The target is a DUF1508 domain-containing protein: MAKFVISKRTNGEFQFSLKDDSGKILLGSEGYTTHAAVKNGVESVKKNALIEAHIEKKESSNGKFFFNVKASNGQVVATSHLHDTDAHRAEIIEAIKEAEHAPVEDETV

The starting binder is an antibody Fv, numbered sequentially along each chain: VH: EVTLKESGPALVKPTQTLTLTCTFSGFSFTTSGLLVGWIRQPPGKALEWLANITSKDIKPYNPSLKNRLTISKDTSKNQVVLTMTNMDPVDTATYYCARITEEKLDVWGQGTMVTVSS VL: DIQMTQSPSSLSASVGDRVTITCLASEDIDDSLAWYQQKPGKAPKLLIYAADTLESGVPSRFSGSGSGTDYTLTISSLQPEDFATYYCQQVFRLPLTFGGGTKVEIK

This is the structural model for those sequences.
């Protein structure tokens, strides 16, 4: 079962990760200055991971594949790892749909 | 050239407060994404992170030491100050300051050895 | 807290040997791993960050690899100046944590 983990970055800002059942990170977030904001970010991923139009597929300058999960206002709320193939990226896009029901583990409390 | 240099007492008695100053040059806190932090190393043991401070005065502390640590900065003097209360012989270590980014601790001071002994 | 486990704790090697040091994180750290070299009486020196990126000025005989929880530092041909203690460190989340170190000694 996938889960969200809230933690603090090196600079003290909040972040979240979405992990699969083996503990592998599927999505990471940017830094948030408040605890309330990072919790809102988790809820945004839960909603937007199901919406194909909110999945922004991208390629890095080195030809690797990744994607962003975007909110309705166009803001990027989470980003995937770099993947070697389009097929592997597609597998992860499918896997993150489980985020809707994923529990949240908050390591900052 | 980027440098950091630790200063403070070499010898502290148990229960006293340690104050360490990191004086740096070749960068400033106005540079985006840079932090200064403190790390200690007891003789023959592993490194332990203590605290960071950002340009926006965000001050993360190691939770195992949170009640004993205070970090502050004086940007006009390019200084970061660490205060550690209630020193104990187990706190005997070399104390380093370092420049920190999201990915690395890229420049370290030479370290200052602090011995806590009666 | 993320535990960083290094192995071996020490090793003896000859000049010219290939040396491999491993670092195991207790959870996925998203390649947010650095390697440091420390000689006696000196501060640590950054070698590698982001798991596999060589810091400027570090000899190319040093390389890093790995992902997820498992990371490796490799010295392809050990030189006399490489006898030191090596530490891994995660920078993924607070508190920042270091491995216990690997002492590389001359045989």
């Amino acid at each position: 079962m996938a889960k969200f983990v809230i933690s603090k970055r090196t600079n003290g800002e909040f972040q979240f990760s979405l992990k699969d059942d083996s503990g592998k990170i599927l999505l990471g977030s940017e830094g948030y200055t408040t605890h309330a904001a990072v919790k809102n970010g988790v809820e945004s991923v839960k909603k937007n991971a199901l919406i194909e139009a909110h999945i922004e597929k991208k390629e890095s300058s080195n030809g690797k594949f990744f994607f962003n999960v975007k909110a309705s206002n166009g803001q990027v709320v989470a980003t995937s790892h770099l993947h070697d193939t389009d097929a592997h990226r597609a597998e992860i896009i499918e896997a993150i749909k489980e985020a809707e029901h994923a529990p949240v583990e908050d390591e900052t409390v | 050239e980027v440098t950091l240099k630790e200063s403070g007492p070499a010898l502290v008695k148990p229960t006293q407060t340690l104050t360490l100053t990191c004086t740096f040059s070749g960068f400033s806190f106005t540079t985006s994404g840079l932090l200064v932090g403190w790390i200690r190393q007891p003789p023959g043991k592993a490194l332990e992170w203590l605290a960071n401070i950002t340009s926006k005065d965000i001050k993360p502390y190691n939770p195992s030491l949170k009640n004993r640590l205070t970090i502050s900065k004086d940007t006009s003097k390019n200084q970061v100050v660490l205060t550690m209360t209630n020193m104990d012989p187990v706190d005997t270590a070399t104390y380093y300051c370092a420049r920190i980014t999201e990915e690395k601790l890229d420049v370290w001071g030479q370290g200052t050895m602090v011995t806590v002994s009666s | 807290d993320i535990q960083m486990t290094q192995s071996p704790s020490s090793l003896s090697a000859s000049v010219g040997d290939r040396v491999t040091i491993t670092c195991l994180a207790s959870e996925d750290i998203d390649d947010s791993l650095a390697w440091y070299q420390q000689k006696p009486g000196k501060a640590p020196k950054l070698l590698i960050y982001a798991a596999d990126t060589l810091e400027s000025g570090v000899p190319s005989r040093f390389s890093g690899s790995g992902s997820g929880t498992d990371y490796t530092l490799t010295i392809s041909s050990l030189q006399p100046e490489d006898f030191a203690t090596y530490y891994c460190q995660q920078v993924f989340r607070l508190p920042l944590t270091f491995g216990g170190g690997t002492k590389v000694e001359i045989k």

All structures and effects described here are computed predictions, not measurements.

Following heavy F29L and light V91L, the first candidate is predicted to bind the target more tightly than the starting design. Heavy position 29, in CDR-H1, has no lasting contact with the target as either residue. In CDR-L3, light Leu91 keeps the backbone hydrogen bond that valine makes to target Thr10. The new contacts appear in CDR-H3, where heavy Glu102 now rests against Thr10 and hydrogen-bonds to its backbone. The benefit may therefore be indirect, and neither substitution can be credited alone. Both are carried forward as the running best.

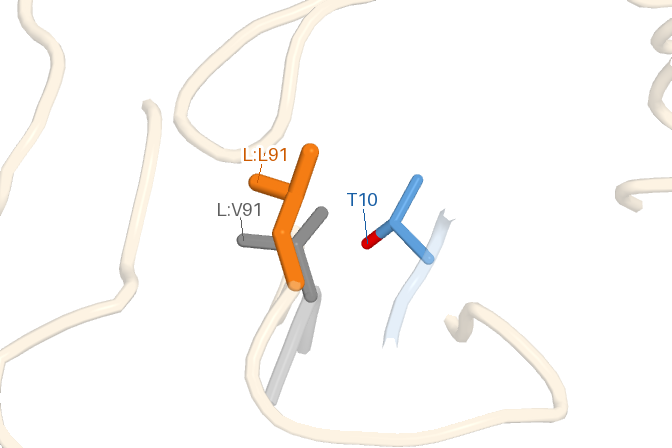
Light V91L is shown with the old side chain in gray, the new one in orange and target Thr10 in blue. Here and below, any dashes link polar atoms that lie close in one sampled model; a bond that most other predictions lack is treated as absent in the text.

The model suggests that light L94D with light L96T leaves affinity far lower than before, and it finds no reliable placement for the antibody. In the running best, light Leu94 lies against target Lys8, Arg9 and Thr10 and shares a backbone-to-backbone hydrogen bond with Lys8, while light Leu96 also meets Thr10. Shorter, polar side chains probably cover this stretch poorly, and aspartate is costly to remove from water. Both CDR-L3 leucines stay.

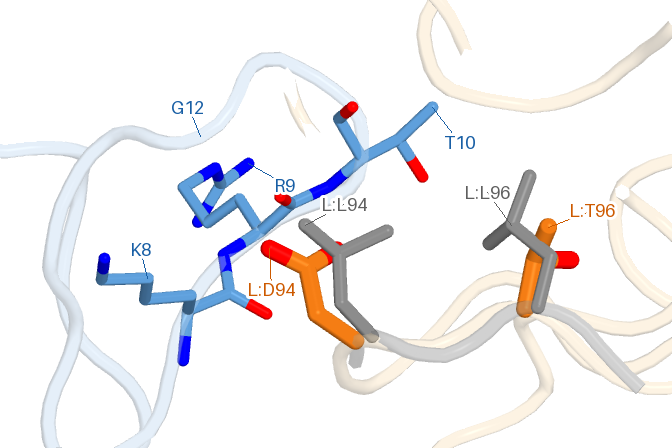
Light L94D and L96T are laid onto the earlier design's pose beside target Lys8, Arg9, Thr10 and Gly12.

When light D30G and light R93Q are introduced, the modelled complex is weaker. Light Asp30, in CDR-L1, touches and hydrogen-bonds to target His81, whereas glycine only grazes His81 and Ile25. Light Arg93, in CDR-L3, leans on target Ser7 and forms a salt bridge with Glu107. Glutamine hydrogen-bonds to both, but being neutral it cannot pair charges. Heavy Glu102 also loses its hold on target Thr10. Any of these losses could contribute, and the running best is unchanged.

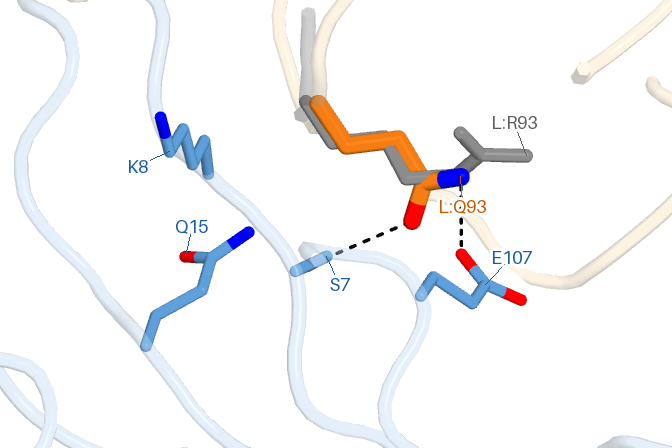
Light R93Q is shown with target Ser7, Lys8, Gln15 and Glu107.

Should heavy I100V and light L96P be adopted, the target is expected to be held more weakly. Shortening heavy Ile100, in CDR-H3, removes its faint contact with target Thr10, while light Pro96 still meets Thr10 as leucine does. Elsewhere, light Asp28 gains a hydrogen bond to target His81, but heavy Glu102 loses its contacts with target Thr10 and the Asn11 backbone. Proline's rigid ring or the smaller valine may shift the loops around Thr10. Neither is kept.

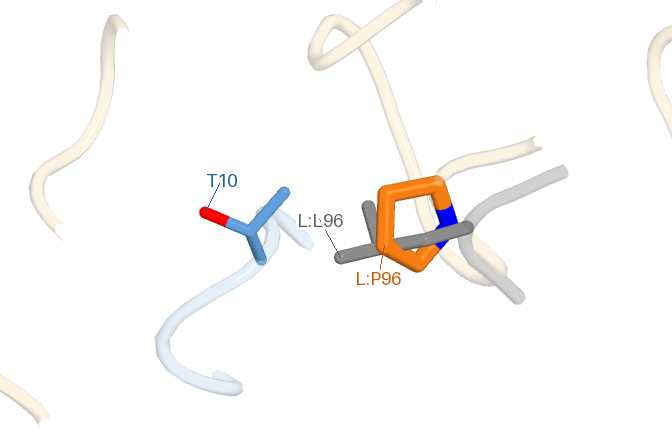
Light L96P is shown next to target Thr10.

The candidate with heavy L35N and light D30Y shows much poorer predicted binding, with no dependable arrangement of the complex. Heavy Leu35, in CDR-H1, ordinarily sits against target Asn11, and light Asp30 hydrogen-bonds to target His81. Asparagine may take away useful nonpolar surface, or the long, hydroxyl-tipped tyrosine may fit badly, but this pair cannot separate the two possibilities. The running best stands.

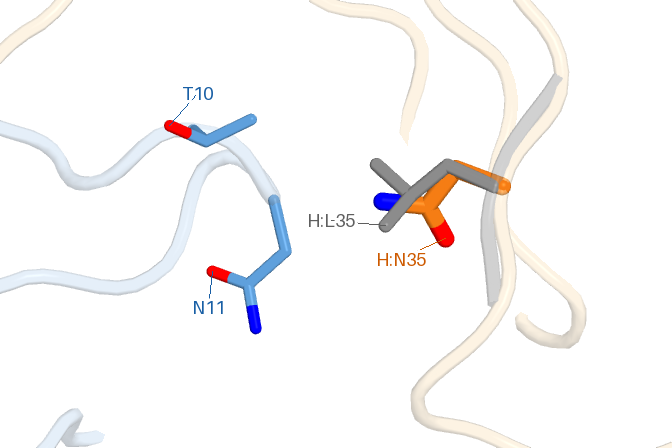
Heavy L35N is laid onto the earlier design's pose near target Thr10 and Asn11.

Two substitutions are made to the binder: heavy I100L and light R93F. The computed outcome is a steep decline in binding, and the antibody's position becomes uncertain. Heavy Ile100 only brushes target Thr10, though moving its branch point could disturb its own loop. Phenylalanine at light 93 cannot reproduce arginine's salt bridge and would put a nonpolar ring near the charge of target Glu107, a plausible cause that is not isolated here. Both are discarded.

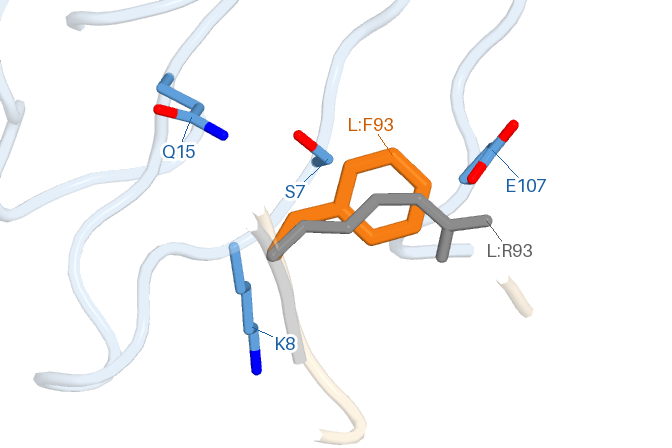
Light R93F is drawn with target Ser7, Lys8, Gln15 and Glu107.

Following light F92Q and light L94Y, the binder is predicted to grip the target far less tightly, and no trustworthy complex emerges. Light Phe92, in CDR-L3, presses against target Ile25 and hydrogen-bonds through its backbone to Gln15. Glutamine could in principle keep that bond, but is a poor partner for isoleucine. Tyrosine, meanwhile, may be too bulky for the place that light Leu94 fills along target Lys8 to Thr10. The pair is set aside.

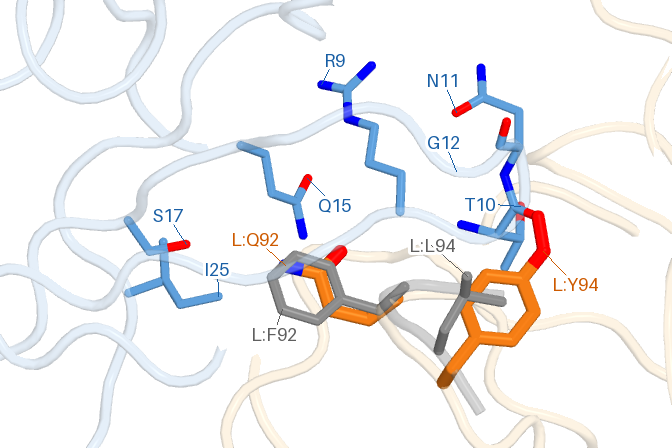
Light L94Y and F92Q are shown with target Arg9 to Gly12, Gln15, Ser17 and Ile25.

The model suggests that heavy P60V with light S32K leaves affinity higher than before. Heavy Pro60, in CDR-H2, skims target Thr10, Asn11 and Gly12, and valine skims just Thr10 and Gly12. Light position 32, in CDR-L1, makes no stable contact before or after. Heavy Glu102 even gives up its contacts with target Thr10, so these appear dispensable. The contacts do not explain the gain. This candidate becomes the running best, with both substitutions added to the earlier pair.

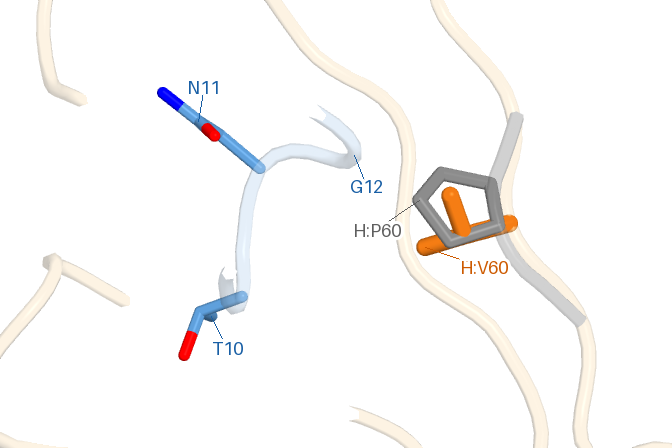
Heavy P60V is shown beside target Thr10, Asn11 and Gly12.

When heavy L35F and light L94D are introduced, the predicted complex is far weaker and its geometry unreliable. Heavy Leu35 touches target Thr10 and Asn11 in the running best, and a phenyl ring could crowd them. Aspartate again replaces the leucine that covers target Lys8 to Thr10. Light L94D has now accompanied a large drop with two different partners, which casts suspicion on it without clearing heavy L35F. Neither goes forward.

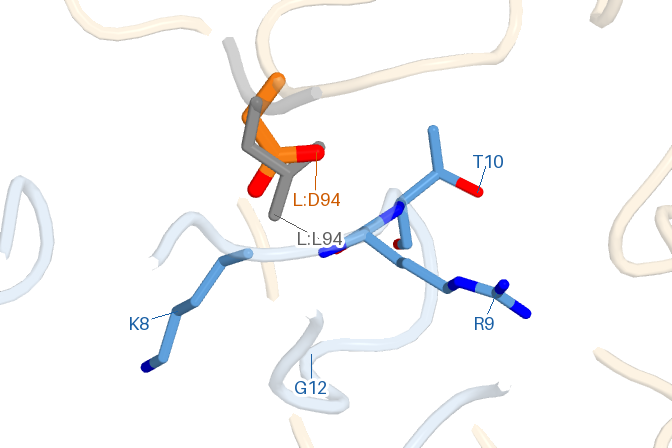
Light L94D is shown with target Lys8, Arg9, Thr10 and Gly12.

Should heavy T54N and light L96N be adopted, the target is predicted to be held more loosely. Heavy Thr54, in CDR-H2, rests on target Asn11, which the replacement hardly reaches. Light Asn96 stays against target Thr10 and adds a hydrogen bond to it. An extra bond need not help, because a polar group must shed its bonds to water to make it. That cost, or the thinner contact at Asn11, may explain the decline. The running best is retained.

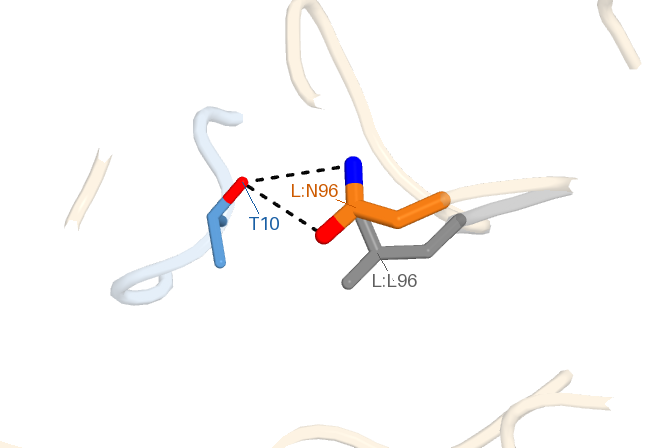
Light L96N is drawn beside target Thr10.

The candidate with heavy E102D and light D30F shows better predicted binding. Heavy Glu102 at this stage hydrogen-bonds to target Asn11, and the shorter aspartate instead forms a salt bridge with Arg9. Light Phe30 gives up aspartate's hydrogen bond to target His81 but spreads across Ile25, Leu27, Gly28, Ser80 and His81, a partly hydrophobic patch that seems well suited to a flat ring. Light Asp28 also gains contact with target Lys24, and light Phe92 with target Gln15, although light Lys32 now lies near the like charge of target Arg9. Either substitution may contribute, and both enter the running best.

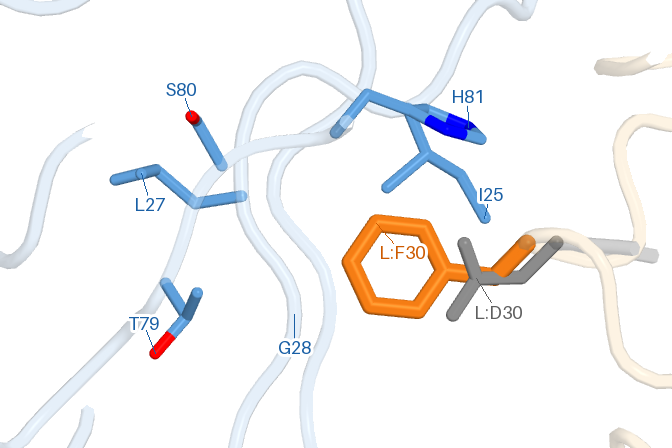
Light D30F is shown with target Ile25, Leu27, Gly28, Thr79, Ser80 and His81.

Two substitutions are made in CDR-H2: heavy N52Y and heavy V60Y. The predicted outcome is a sharp fall in binding, with no credible placement on the target. Heavy Asn52 hydrogen-bonds to the backbone of target Thr10, and heavy Val60 lightly touches Thr10 and Gly12. Two large rings beside this target loop probably crowd it and sacrifice the hydrogen bond. The running best stays as it is.

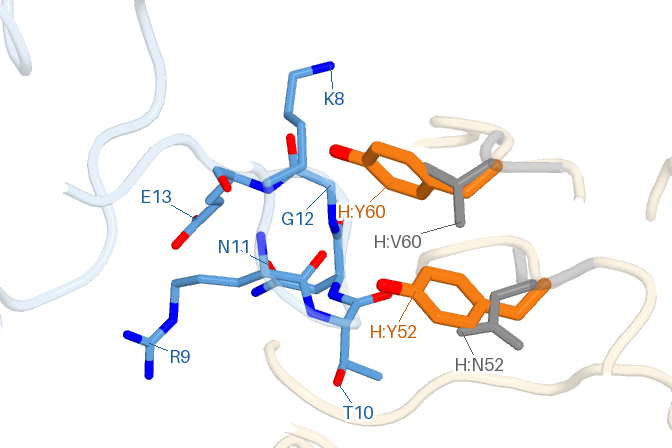
Heavy N52Y and V60Y are laid onto the earlier design's pose alongside target Lys8 to Glu13.

Following light D31H and light L96G, the binder is expected to bind less tightly. Light position 31, in CDR-L1, has only a glancing contact with target His81 either way. Glycine at light 96, lacking a side chain, loses most of leucine's contact with target Thr10. Light Leu91 also loses its backbone bond to Thr10, heavy Thr54 parts from target Asn11, and light Asp28 from target Lys24. This suggests that Leu96 helps seat the target loop for its neighbours. Neither substitution is retained.

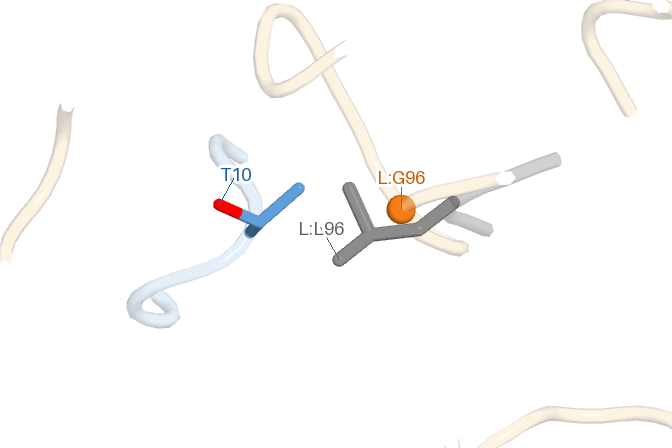
Light L96G is shown with target Thr10.

The model suggests that heavy V60L with light F30D leaves affinity lower than before. Heavy Leu60 makes fuller contact than valine, settling against target Asn11 and Gly12. Light Asp30 recovers its hydrogen bond to target His81 but abandons the rest of the patch under the ring. Light Asp28 no longer lies against target Lys24, nor light Leu94 against target Lys8, while light Lys32 is no longer close to target Arg9. Broad coverage at light 30 seems worth more than the hydrogen bond, though Leu60 could share the blame. Phe30 and Val60 remain.

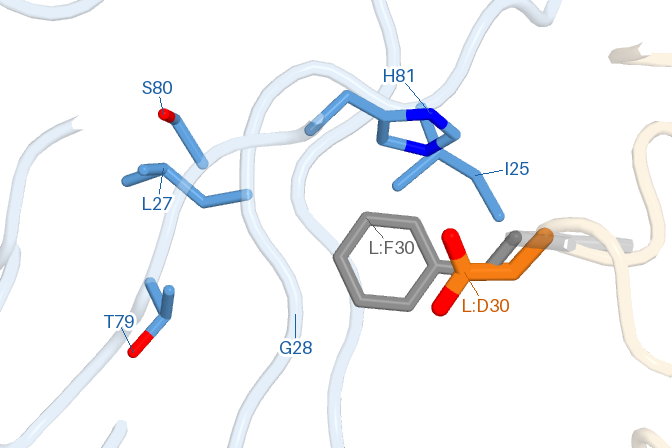
Light F30D is drawn with target Ile25, Leu27, Gly28, Thr79, Ser80 and His81.

When heavy D102I and light D28N are introduced, the computed complex is much weaker and has no well-defined arrangement. Isoleucine cannot replace the salt bridge from heavy Asp102 to target Arg9. Light Asp28, in CDR-L1, nestles against target Lys24 and Ile25 and hydrogen-bonds to His81 and the Ile25 backbone. Asparagine has a similar shape but swaps an accepting oxygen for a donor group. Each substitution removes a negative charge near a basic target residue, which may account for the drop. Both aspartates are kept.

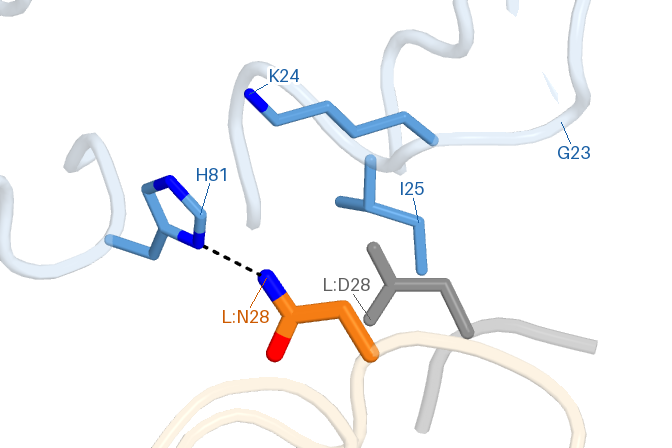
Light D28N is shown with target Gly23, Lys24, Ile25 and His81.

Should heavy L35V and light R93K be adopted, the predicted hold on the target is weaker. Heavy Val35 still meets target Asn11, and light Lys93 preserves both the contact with target Ser7 and the salt bridge to Glu107. Only the contact between light Asp28 and target Lys24 disappears, so the contacts explain little. The greater reach of leucine or the broader charged group of arginine may simply fit better, and both stay in the running best.

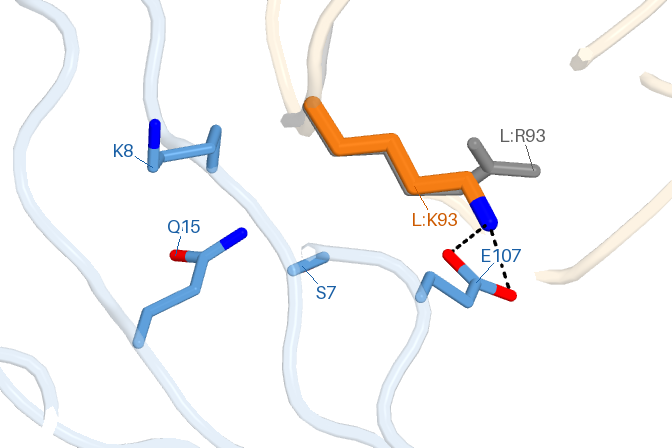
Light R93K is shown beside target Ser7, Lys8, Gln15 and Glu107.

The candidate with heavy D102E and light D31G shows poorer predicted binding. Glutamate keeps the salt bridge to target Arg9, glycine loses the marginal contact of light Asp31 with target His81, and light Asp28 again slips off target Lys24. The cause is unclear from these small differences, though a longer side chain and a more flexible backbone could each cost more to hold in place. Neither substitution is adopted.

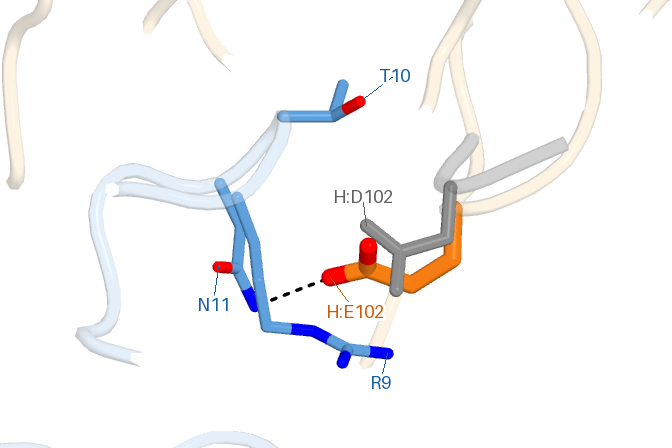
Heavy D102E is shown with target Arg9, Thr10 and Asn11.

The best design overall carries heavy F29L, P60V and E102D with light D30F, S32K and V91L, and is predicted to bind far better than the starting antibody: VH: EVTLKESGPALVKPTQTLTLTCTFSGFSLTTSGLLVGWIRQPPGKALEWLANITSKDIKVYNPSLKNRLTISKDTSKNQVVLTMTNMDPVDTATYYCARITDEKLDVWGQGTMVTVSS VL: DIQMTQSPSSLSASVGDRVTITCLASEDIFDKLAWYQQKPGKAPKLLIYAADTLESGVPSRFSGSGSGTDYTLTISSLQPEDFATYYCQQLFRLPLTFGGGTKVEIK

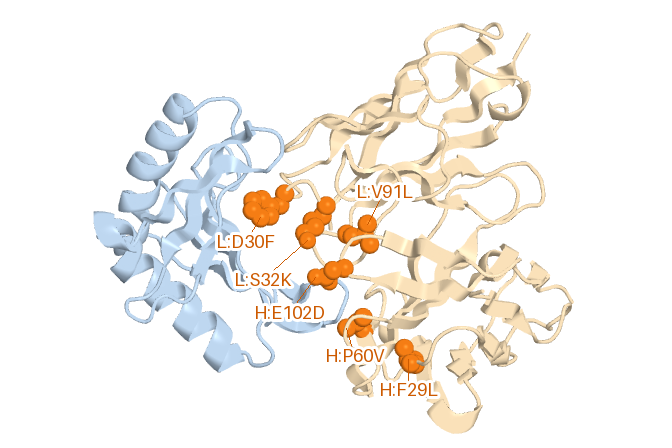
The whole final complex has the target in pale blue, the binder in pale orange and the side chains that differ from the start as orange spheres.

Against this target, the predictions favor a binder that surrounds the stretch from Lys8 to Asn11 with medium-sized side chains. Leucines at light 94, light 96 and heavy 35 supply nonpolar contact, helped by heavy Thr54, while heavy Asn52 and the backbones of light 91 and 94 supply hydrogen bonds. Around target Ile25 and His81, they favor phenylalanines at light 30 and 92, with light Asp28 as a hydrogen-bonding partner. Charges are matched by heavy Asp102 to target Arg9, light Glu27 to target Lys19 and light Arg93 to target Glu107.

Because substitutions come in pairs, each single-position preference is an inference. With that caution, the predictions argue against aspartate or tyrosine at light 94, against polar residues, glycine or proline at light 96, and against removing the ring at light 30 or 92. They also discourage aromatic bulk at heavy 35, 52 and 60, and the loss of charge at light 28, light 93 or heavy 102.